User: The target is the gamma-butyrobetaine hydroxylase-like N-terminal domain-containing protein from Planctomycetia.

Target sequence: MDAPKSIEASRDDRELRITWNDGHQSAYGFKYLREQCQCAQCVDEITGELLLDPDSVPTDIQINDAKLVGNYALKIIWSNGHDTGLYTWIRLRELCHSSTGQQPPTGTDD

Starting antibody Fv, with heavy (HC) and light (LC) chains each numbered sequentially: VH: QVQLQQSGAELVKPGASVKISCKASGYTFDFFLLNWVKQRPGKGLEWIGQILPGSGYTNYNGKFKGKATLTADKSSSTAYMQFSSLTSEDSAVYFCARFPLPGVPSRSYWGQGTTLTVSS VL: DIQMTQTTSSLSASLGDRVSISCRASQDIEKYLNWYQQKPDGTVKLLIHYASKLYSGVPSRFSGSGFGTDYSLTITNLEQEDIATYFCQQAILFPLTFGAGTKLEIK

This is the structural model for those sequences.
């Protein structure tokens, strides 16, 4: 899977926004995205079962830094110090399969 | 105990097709990328491609597009690699393997290898 | 595609020796480099990932170093079981690519 057309992080809306090469657009709330981390601290590498306690993730978590890794992934450094997470384009597209109706996490009414 | 058990050696003629299997046990097959690697004597290792069994998503080395087809059967936890239009250049040992993503703690497992001989 | 070059195809050394195996990438791979050991029976195991991180269960006499394009695997206090071929592999860009290997023999 090719890299997306654009990636934007909104601190105010607490969401990562991606435009894909096929024109699809997706948005991921920061807390949601942090909870979906598949690193060895967050999921069992044998079973895939969740090791991360979702209640340990702050509702106001932010992305401190994000870096492209090669041609296939985004590495995210979170404001709570978690920095072992890689999100492949395959994974991000899987997460957005049902995201076409996803609202920004800020709850804006207009 | 994680195990990747591959099918046995194959002796085939040029122009034929062959399907090599890799049965996974001891881990959740659907959740982790499975890679295929070619090794010819004295030629080192070549990455063929990978499959994510849960979704069926595949990614191929361009050298092997149209030559190799990767599939997975979730119900039997078995991955397959099928070759078409075999030539003597396809004679090699083929491995299935789980590679970690770099920079993330991860486990690595290799099958025992499957020898493919293409001979007239 | 990123070419991985191991210029030394074979090494001969004595028990107890220290050896280093070099691996060079055709472009910066940002330490996304793995080292594998293939025993004479064909068995392959990961030794090192991310250039220098020792894989679980691997003896501490194995170590990795490097950055940018230049990497090395160092084995100290060589033992008989270290007879193998050692491959480097970059994992920053698809297609993933391997070095041609360095065969280690104990004389």
């Amino acid at each position: 899977m090719d890299a997306p057309k654009s990636i934007e992080a909104s601190r105010d809306d607490r969401e990562l926004r991606i435009t894909w090469n096929d024109g699809h657009q997706s948005a991921y709330g920061f807390k949601y995205l942090r909870e979906q981390c598949q690193c060895a601290q967050c999921v069992d590498e044998i079973t895939g079962e969740l090791l991360l306690d979702p209640d340990s993730v702050p509702t106001d978590i932010q992305i401190n830094d994000a870096k492209l890794v090669g041609n296939y992934a985004l590495k995210i450094i979170w404001s709570n110090g978690h920095d072992t997470g890689l999100y492949t384009w395959i994974r991000l597209r899987e997460l957005c399969h049902s995201s076409t109706g996803q609202q920004p996490p800020t709850g804006t009414d207009d | 105990q994680v195990q990747l058990q591959q099918s046995g050696a194959e002796l085939v003629k040029p122009g034929a097709s062959v399907k090599i299997s890799c049965k996974a046990s001891g881990y959740t097959f659907d959740f982790f990328l499975l890679n295929w690697v070619k090794q010819r004597p004295g030629k080192g290792l070549e990455w063929i491609g990978q499959i994510l069994p849960g979704s069926g998503y595949t990614n191929y080395n361009g050298k092997f597009k149209g030559k190799a087809t990767l599939t997975a059967d979730k119900s039997s936890s078995t991955a397959y690699m099928q070759f078409s239009s075999l030539t003597s250049e396809d004679s090699a040992v083929y491995f299935c393997a789980r590679f970690p993503l770099p920079g993330v703690p991860s486990r690595s497992y290799w099958g025992q290898g499957t020898t493919l001989t293409v001979s007239s | 595609d990123i070419q991985m070059t191991q210029t030394t195809s074979s090494l001969s050394a004595s028990l107890g020796d220290r050896v280093s195996i070099s691996c060079r990438a055709s472009q910066d791979i940002e330490k996304y480099l793995n080292w594998y050991q293939q025993k004479p029976d064909g068995t392959v195991k990961l030794l090192i990932h991310y250039a220098s991180k020792l894989y679980s269960g691997v003896p501490s006499r194995f170590s990795g170093s490097g950055f940018g394009t230049d990497y090395s695997l160092t084995i100290t206090n060589l033992e008989q079981e270290d007879i193998a071929t050692y491959f480097c592999q970059q994992a920053i860009l698809f297609p993933l690519t391997f070095g041609a290997g360095t065969k280690l023999e104990i004389k």

Reply: All structures and outcomes here are computed predictions, not measurements.

User: Does HC G26→L + HC S106→A favour binding or disfavour it?

Reply: The predictions disfavour it. HC G26 only grazes target I46, and the backbone of HC S106 hydrogen-bonds to target E45. The mutant cannot be placed reliably, so neither change can be singled out. The starting design remains the reference.

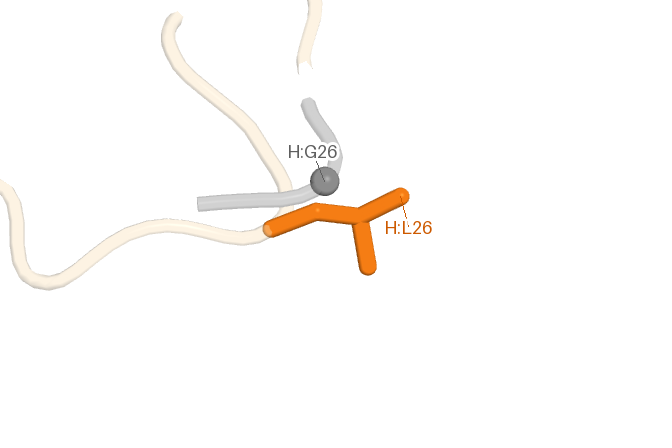
HC G26→L, with no target residue near enough to draw; close-ups show old side chains in gray, new ones in orange and target residues in blue. These views use one predicted model apiece and draw its polar contacts as dashes; some don't hold up in repeat predictions, and the text doesn't count them.

User: Is HC R107→K + LC F94→D deleterious to binding?

Reply: Yes, it is predicted to be severely deleterious. HC R107 forms a salt bridge with target E45, and LC F94 rests against target Y72. Lysine keeps the charge, but aspartate replaces an aromatic ring with a small acid, plausibly a poor partner for tyrosine. No dependable pose emerges to test that idea.

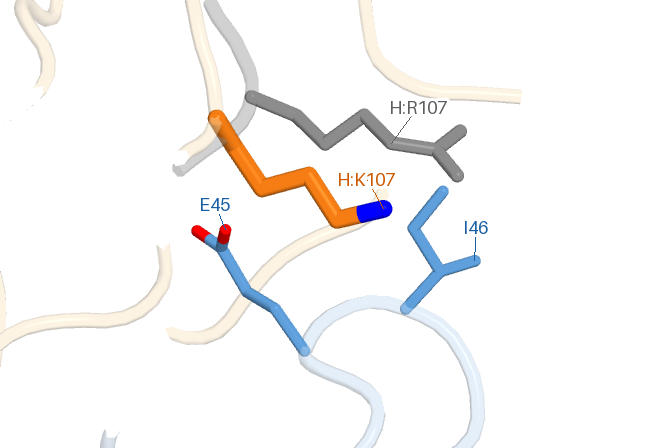
HC R107→K with target E45 and I46.

User: Does HC F31→K + HC S106→P make the antibody stickier?

Reply: No, it is modelled as less sticky. HC F31 lies over target T47 and G48 in the reference. Proline at HC 106 removes a backbone NH, which could disrupt the hydrogen bond to target E45, though the new binding mode is uncertain.

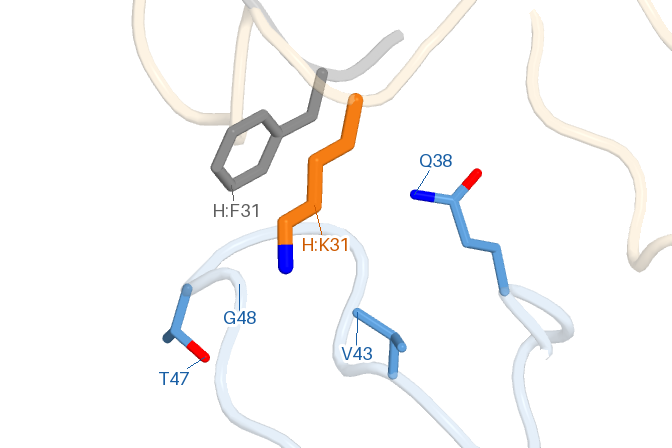
HC F31→K with target Q38, V43, T47 and G48.

User: Does HC T28→R + HC P102→K + LC F94→S favour binding?

Reply: It strongly disfavours predicted binding. HC T28 hydrogen-bonds to the backbone of target I46 and T47, while HC P102 brushes target Y72 and L86. Losing the proline may loosen CDR-H3, and serine offers Y72 little surface, but the complex is too uncertain to confirm either explanation.

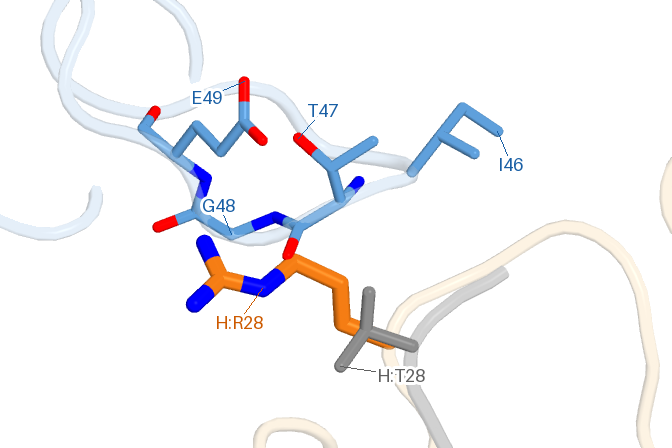
HC T28→R, overlaid on the earlier design's pose, with target I46, T47, G48 and E49.

User: Is HC L52→F deleterious?

Reply: Yes, according to the predictions. HC L52 makes a hydrophobic contact with I90 on a target helix. Phenylalanine is also hydrophobic, yet yields no convincing pose, which suggests that shape matters here too.

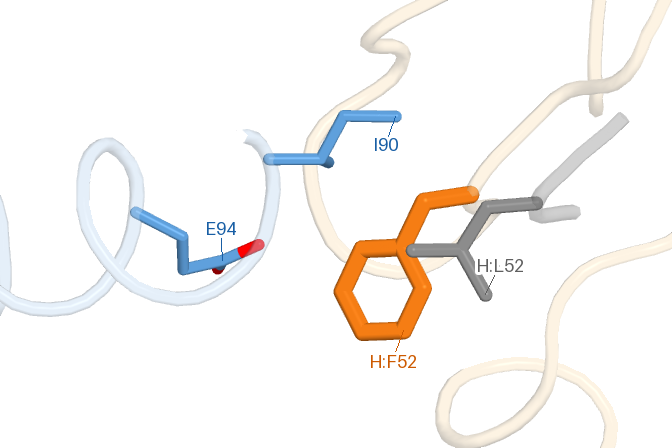
HC L52→F with target I90 and E94.

User: Does HC Y27→W + HC F32→P make it stickier?

Reply: No, weaker binding is expected. Both original rings touch target I46, and HC F32 also meets target E45. Enlarging one and replacing the other with proline may distort CDR-H1, although the mutant's contacts are unresolved.

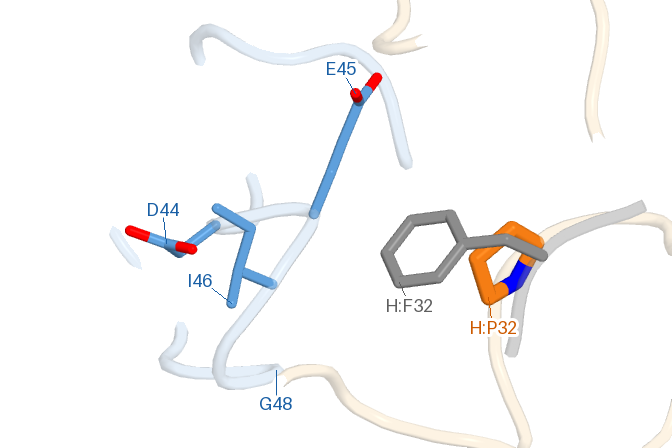
HC F32→P with target D44, E45, I46 and G48.

User: Does HC L101→A favour binding or disfavour it?

Reply: It disfavours binding in the model. HC L101 only skims target Y72 and T88, and the alanine version has no trustworthy pose. Such light contacts hardly explain the loss; perhaps leucine helps shape CDR-H3.

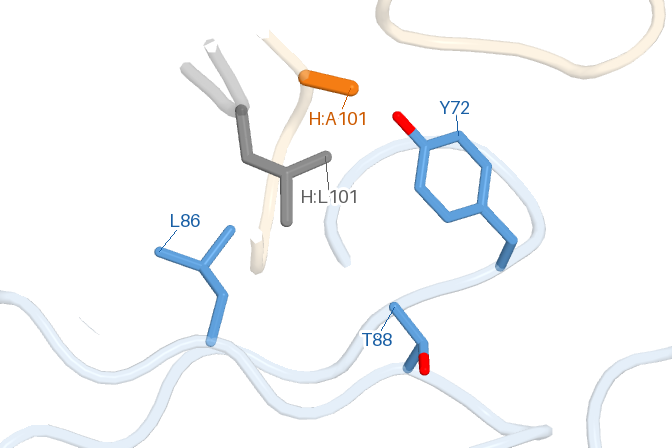
HC L101→A with target Y72, L86 and T88.

User: Is HC T28→Y + HC F31→T + HC Y57→R deleterious?

Reply: No, it is predicted to be highly advantageous, and this candidate becomes the reference. HC R57 keeps the tyrosine's contact with target I90, gives up M1 and hydrogen-bonds to H97, despite approaching the like-charged R93. HC T31 trades contact with target T47 and G48 for a backbone hydrogen bond to Q38. HC Y28 loses the threonine's hydrogen bonds and just grazes the target.

Elsewhere, HC F32 and L101 reach target Q38, and HC S55 bonds to target E94, while HC R98 lets go of target E45. The new contacts with Q38 and the helix may outweigh the losses, but no single mutation can take the credit.

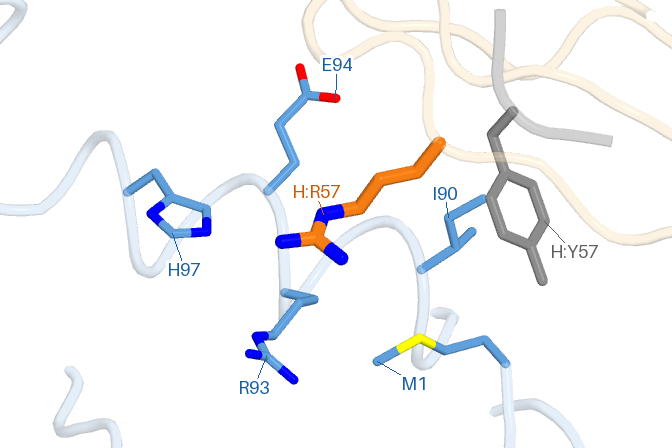
HC Y57→R with target M1, I90, R93, E94 and H97.

User: Does HC T31→K + HC L101→F + LC F94→R make it stickier?

Reply: No, it is modelled as far less sticky. In the reference, HC T31 and L101 both engage target Q38, with L101 also against L86, and LC F94 lies on target Y72. Added bulk and charge may not fit these sites, but no reliable structure shows which is at fault.

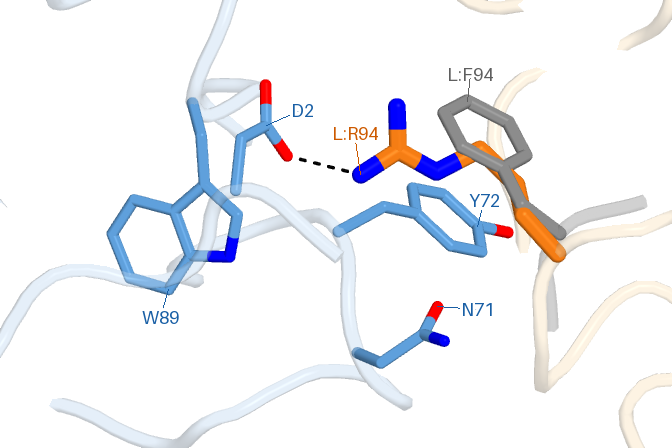
LC F94→R with target D2, N71, Y72 and W89.

User: Does HC D30→T + HC R98→Y favour binding?

Reply: It favours predicted binding, and both mutations carry forward. HC 30 is only marginally in touch with target E94 either way, and HC 98 has no persistent contact before or after. Removing an acid near E94 might ease repulsion, or the benefit may be indirect. HC Y27 now meets target G48, HC L52 reaches target R91, and LC S56 hydrogen-bonds to target E45, although HC R107 loses its salt bridge.

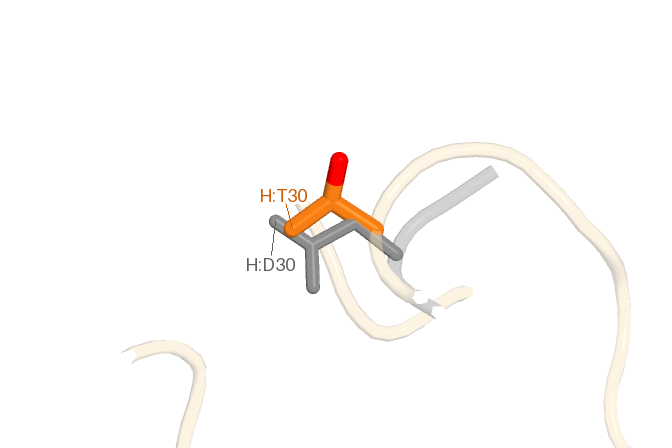
HC D30→T, with no target residue within drawing range.

User: Is HC L52→G + HC L101→R + LC S56→L deleterious?

Reply: Yes, the computed loss is large. Glycine removes the side chain that sits against target I90, R91 and E94. Arginine brings a charge to the site beside target L86, and leucine cannot make the serine's hydrogen bond to target E45. Any of these could contribute, and the pose is left in doubt.

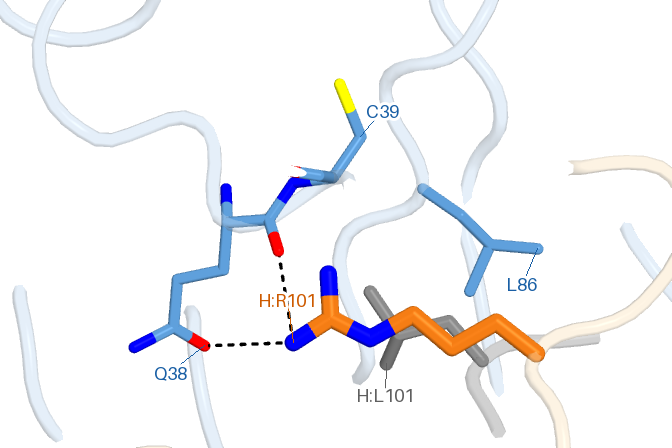
HC L101→R with target Q38, C39 and L86.

User: Does HC L52→Q + LC A91→W make it stickier?

Reply: No, it is expected to be much less sticky. HC Q52 gains a hydrogen bond to target E94 but loses R91, while LC W91 retains the backbone bond to target Y72. The antibody shifts, pulling HC T31 and F32 off target Q38. A polar group beside target I90 or the tryptophan's bulk could be responsible.

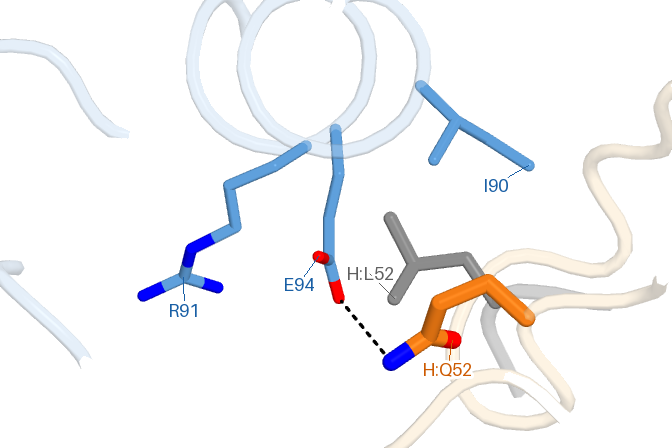
HC L52→Q with target I90, R91 and E94.

User: Does HC T31→I + HC R57→K + HC R107→K favour binding?

Reply: The model strongly disfavours it. HC I31 touches target Q38 without the backbone hydrogen bond, and HC K57 loses the bond to target H97. HC K107 forms a salt bridge with target E45 but drops the bond to D44. The pose also moves, taking HC F32 away from target Q38 and V43. Conserving charge does not seem to be enough.

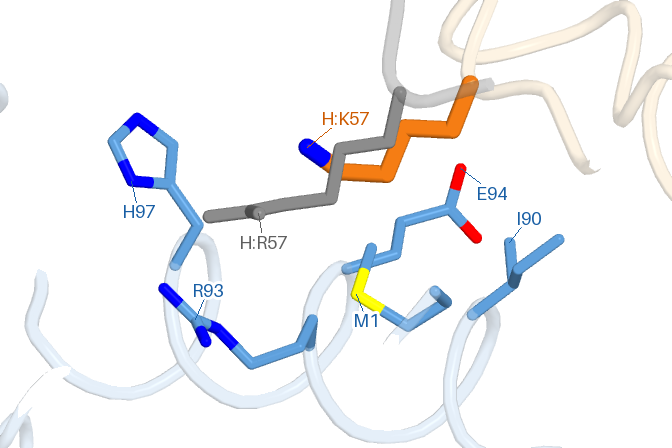
HC R57→K with target M1, I90, R93, E94 and H97.

User: Is HC S55→Y deleterious?

Reply: No, it is advantageous in the predictions and joins the reference. Tyrosine gives up the serine's hydrogen bond to target E94 but still lies against that residue, perhaps covering more of the helix with its ring. Meanwhile, HC S106 replaces LC S56 as a hydrogen-bond partner of target E45.

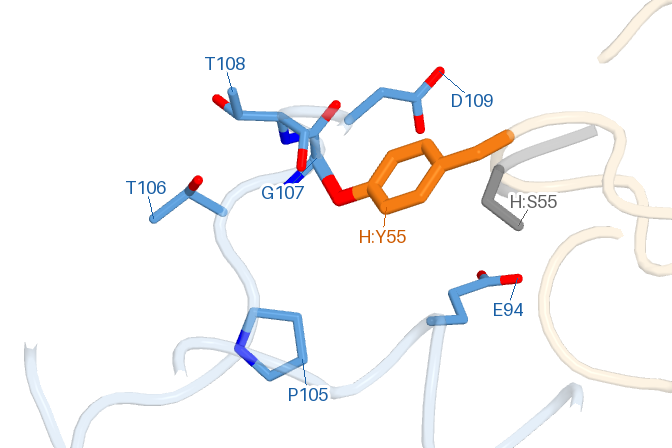
HC S55→Y with target E94, P105, T106, G107, T108 and D109.

User: Does HC Y98→R + HC P105→S + LC F94→M make it stickier?

Reply: Yes, it is modelled as stickier and becomes the reference. The restored HC R98 hydrogen-bonds to the backbone of target E45 and I46, where tyrosine had no lasting contact. HC S105 exchanges the proline's backbone bond with target A40 for a bond to the E45 backbone. LC M94 keeps target N71 and Y72 and adds M1.

The antibody repositions, with HC Y28 bonding to the target T47 backbone and HC F32 leaving target Q38 and V43. A better hold on the target's E45 loop may explain the joint gain.

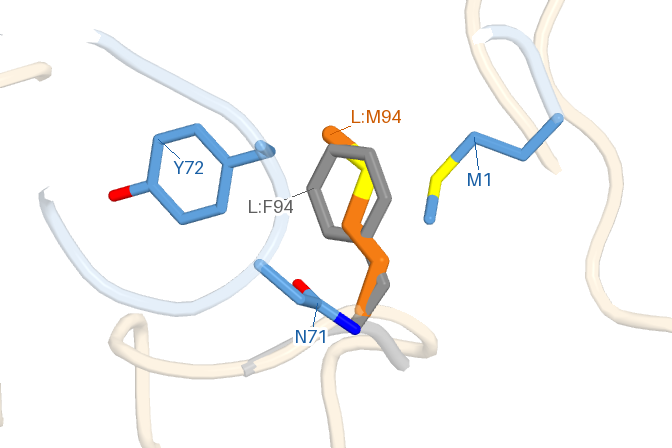
LC F94→M with target M1, N71 and Y72.

User: Does HC F32→Y + HC Y55→W + HC N59→Y favour binding?

Reply: It heavily disfavours computed binding. HC Y32 keeps target E45 but loses G48. HC W55 reaches target P104 but gives up S98 and the tyrosine's hydrogen bond to the H97 backbone. HC 59 touches target M1 either way. HC Y27 and Y28 also lose their hold on target T47, so the larger side chains may unsettle CDR-H1.

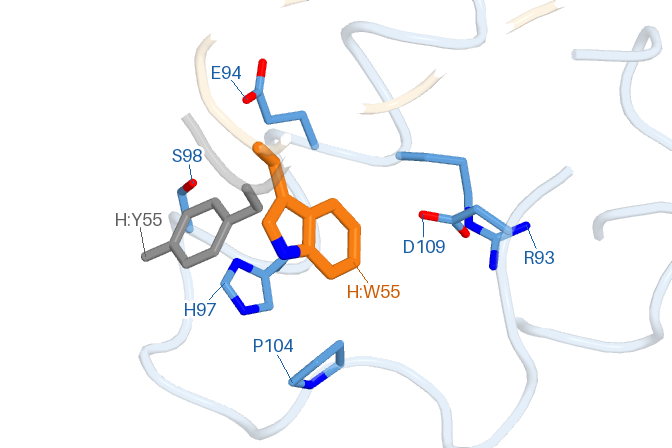
HC Y55→W with target R93, E94, H97, S98, P104 and D109.

User: Is HC G54→S + HC R57→Y + LC M94→R deleterious?

Reply: Yes, a steep decline is predicted. HC S54 still hydrogen-bonds to target E94. HC Y57 gains target M1 and P105 but forfeits the arginine's salt bridge to target D2. LC R94 stays on target Y72 and swaps nonpolar contact with M1 for a bond to its backbone. HC Y28 loses its backbone bond to target T47. The lost bridge and weakened loop contact may outweigh the additions.

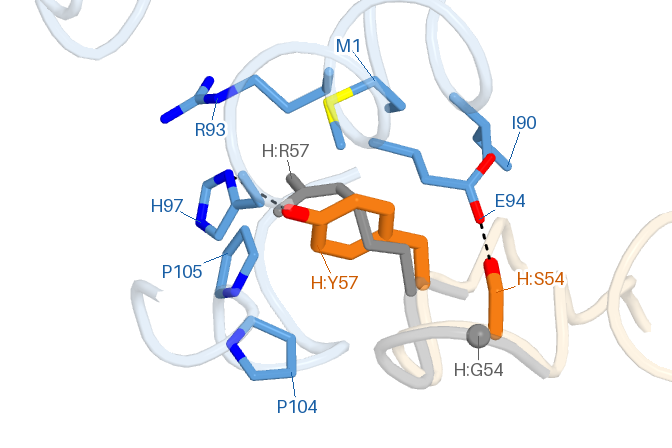
HC R57→Y and HC G54→S with target M1, I90, R93, E94, H97, P104 and P105.

User: Which design comes out best?

Reply: The one carrying HC T28→Y + HC D30→T + HC F31→T + HC S55→Y + HC Y57→R + HC P105→S + LC F94→M, with HC 98 back at arginine. It is predicted to bind far better than the start, with a confidently modelled interface.

Its sequence: VH: QVQLQQSGAELVKPGASVKISCKASGYYFTTFLLNWVKQRPGKGLEWIGQILPGYGRTNYNGKFKGKATLTADKSSSTAYMQFSSLTSEDSAVYFCARFPLPGVSSRSYWGQGTTLTVSS VL: DIQMTQTTSSLSASLGDRVSISCRASQDIEKYLNWYQQKPDGTVKLLIHYASKLYSGVPSRFSGSGFGTDYSLTITNLEQEDIATYFCQQAILMPLTFGAGTKLEIK

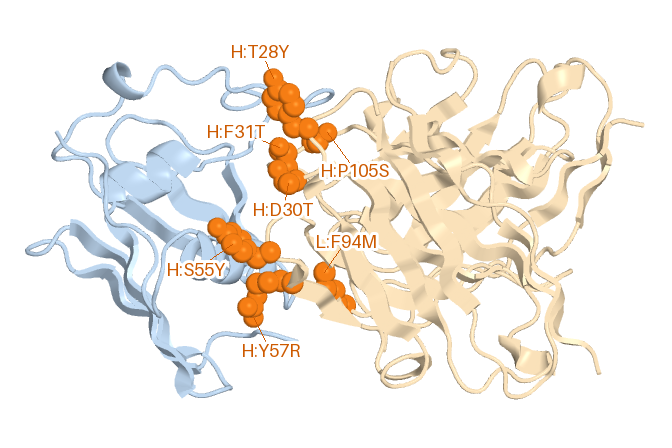
The whole final complex, with the target in pale blue, the antibody in pale orange and side chains that differ from the start as orange spheres.

User: What does this target want from a binder?

Reply: The predictions favour holding three regions together. At the target loop from E45 to E49, they favour aromatic residues at HC 27, 28 and 32, with arginines at HC 98 and 107 and serines at HC 105 and 106 engaging E45 and its backbone. A small threonine at HC 31 accompanies a backbone bond to nearby target Q38.

Along the target helix from I90 to S98, they favour leucine at HC 52, tyrosine at HC 55 and arginine at HC 57, which also reaches target D2. Around target V69 to Y72 and L86, they favour leucine at HC 101, methionine or phenylalanine at LC 94, and backbone hydrogen bonds from LC 91 and 94.

The changes to avoid are replacing either leucine, putting charged or small polar residues at LC 94, and swapping lysine for arginine at HC 57 or 107. Most of these preferences rest on combined mutations; only HC L52→F, HC L101→A and HC S55→Y are assessed alone.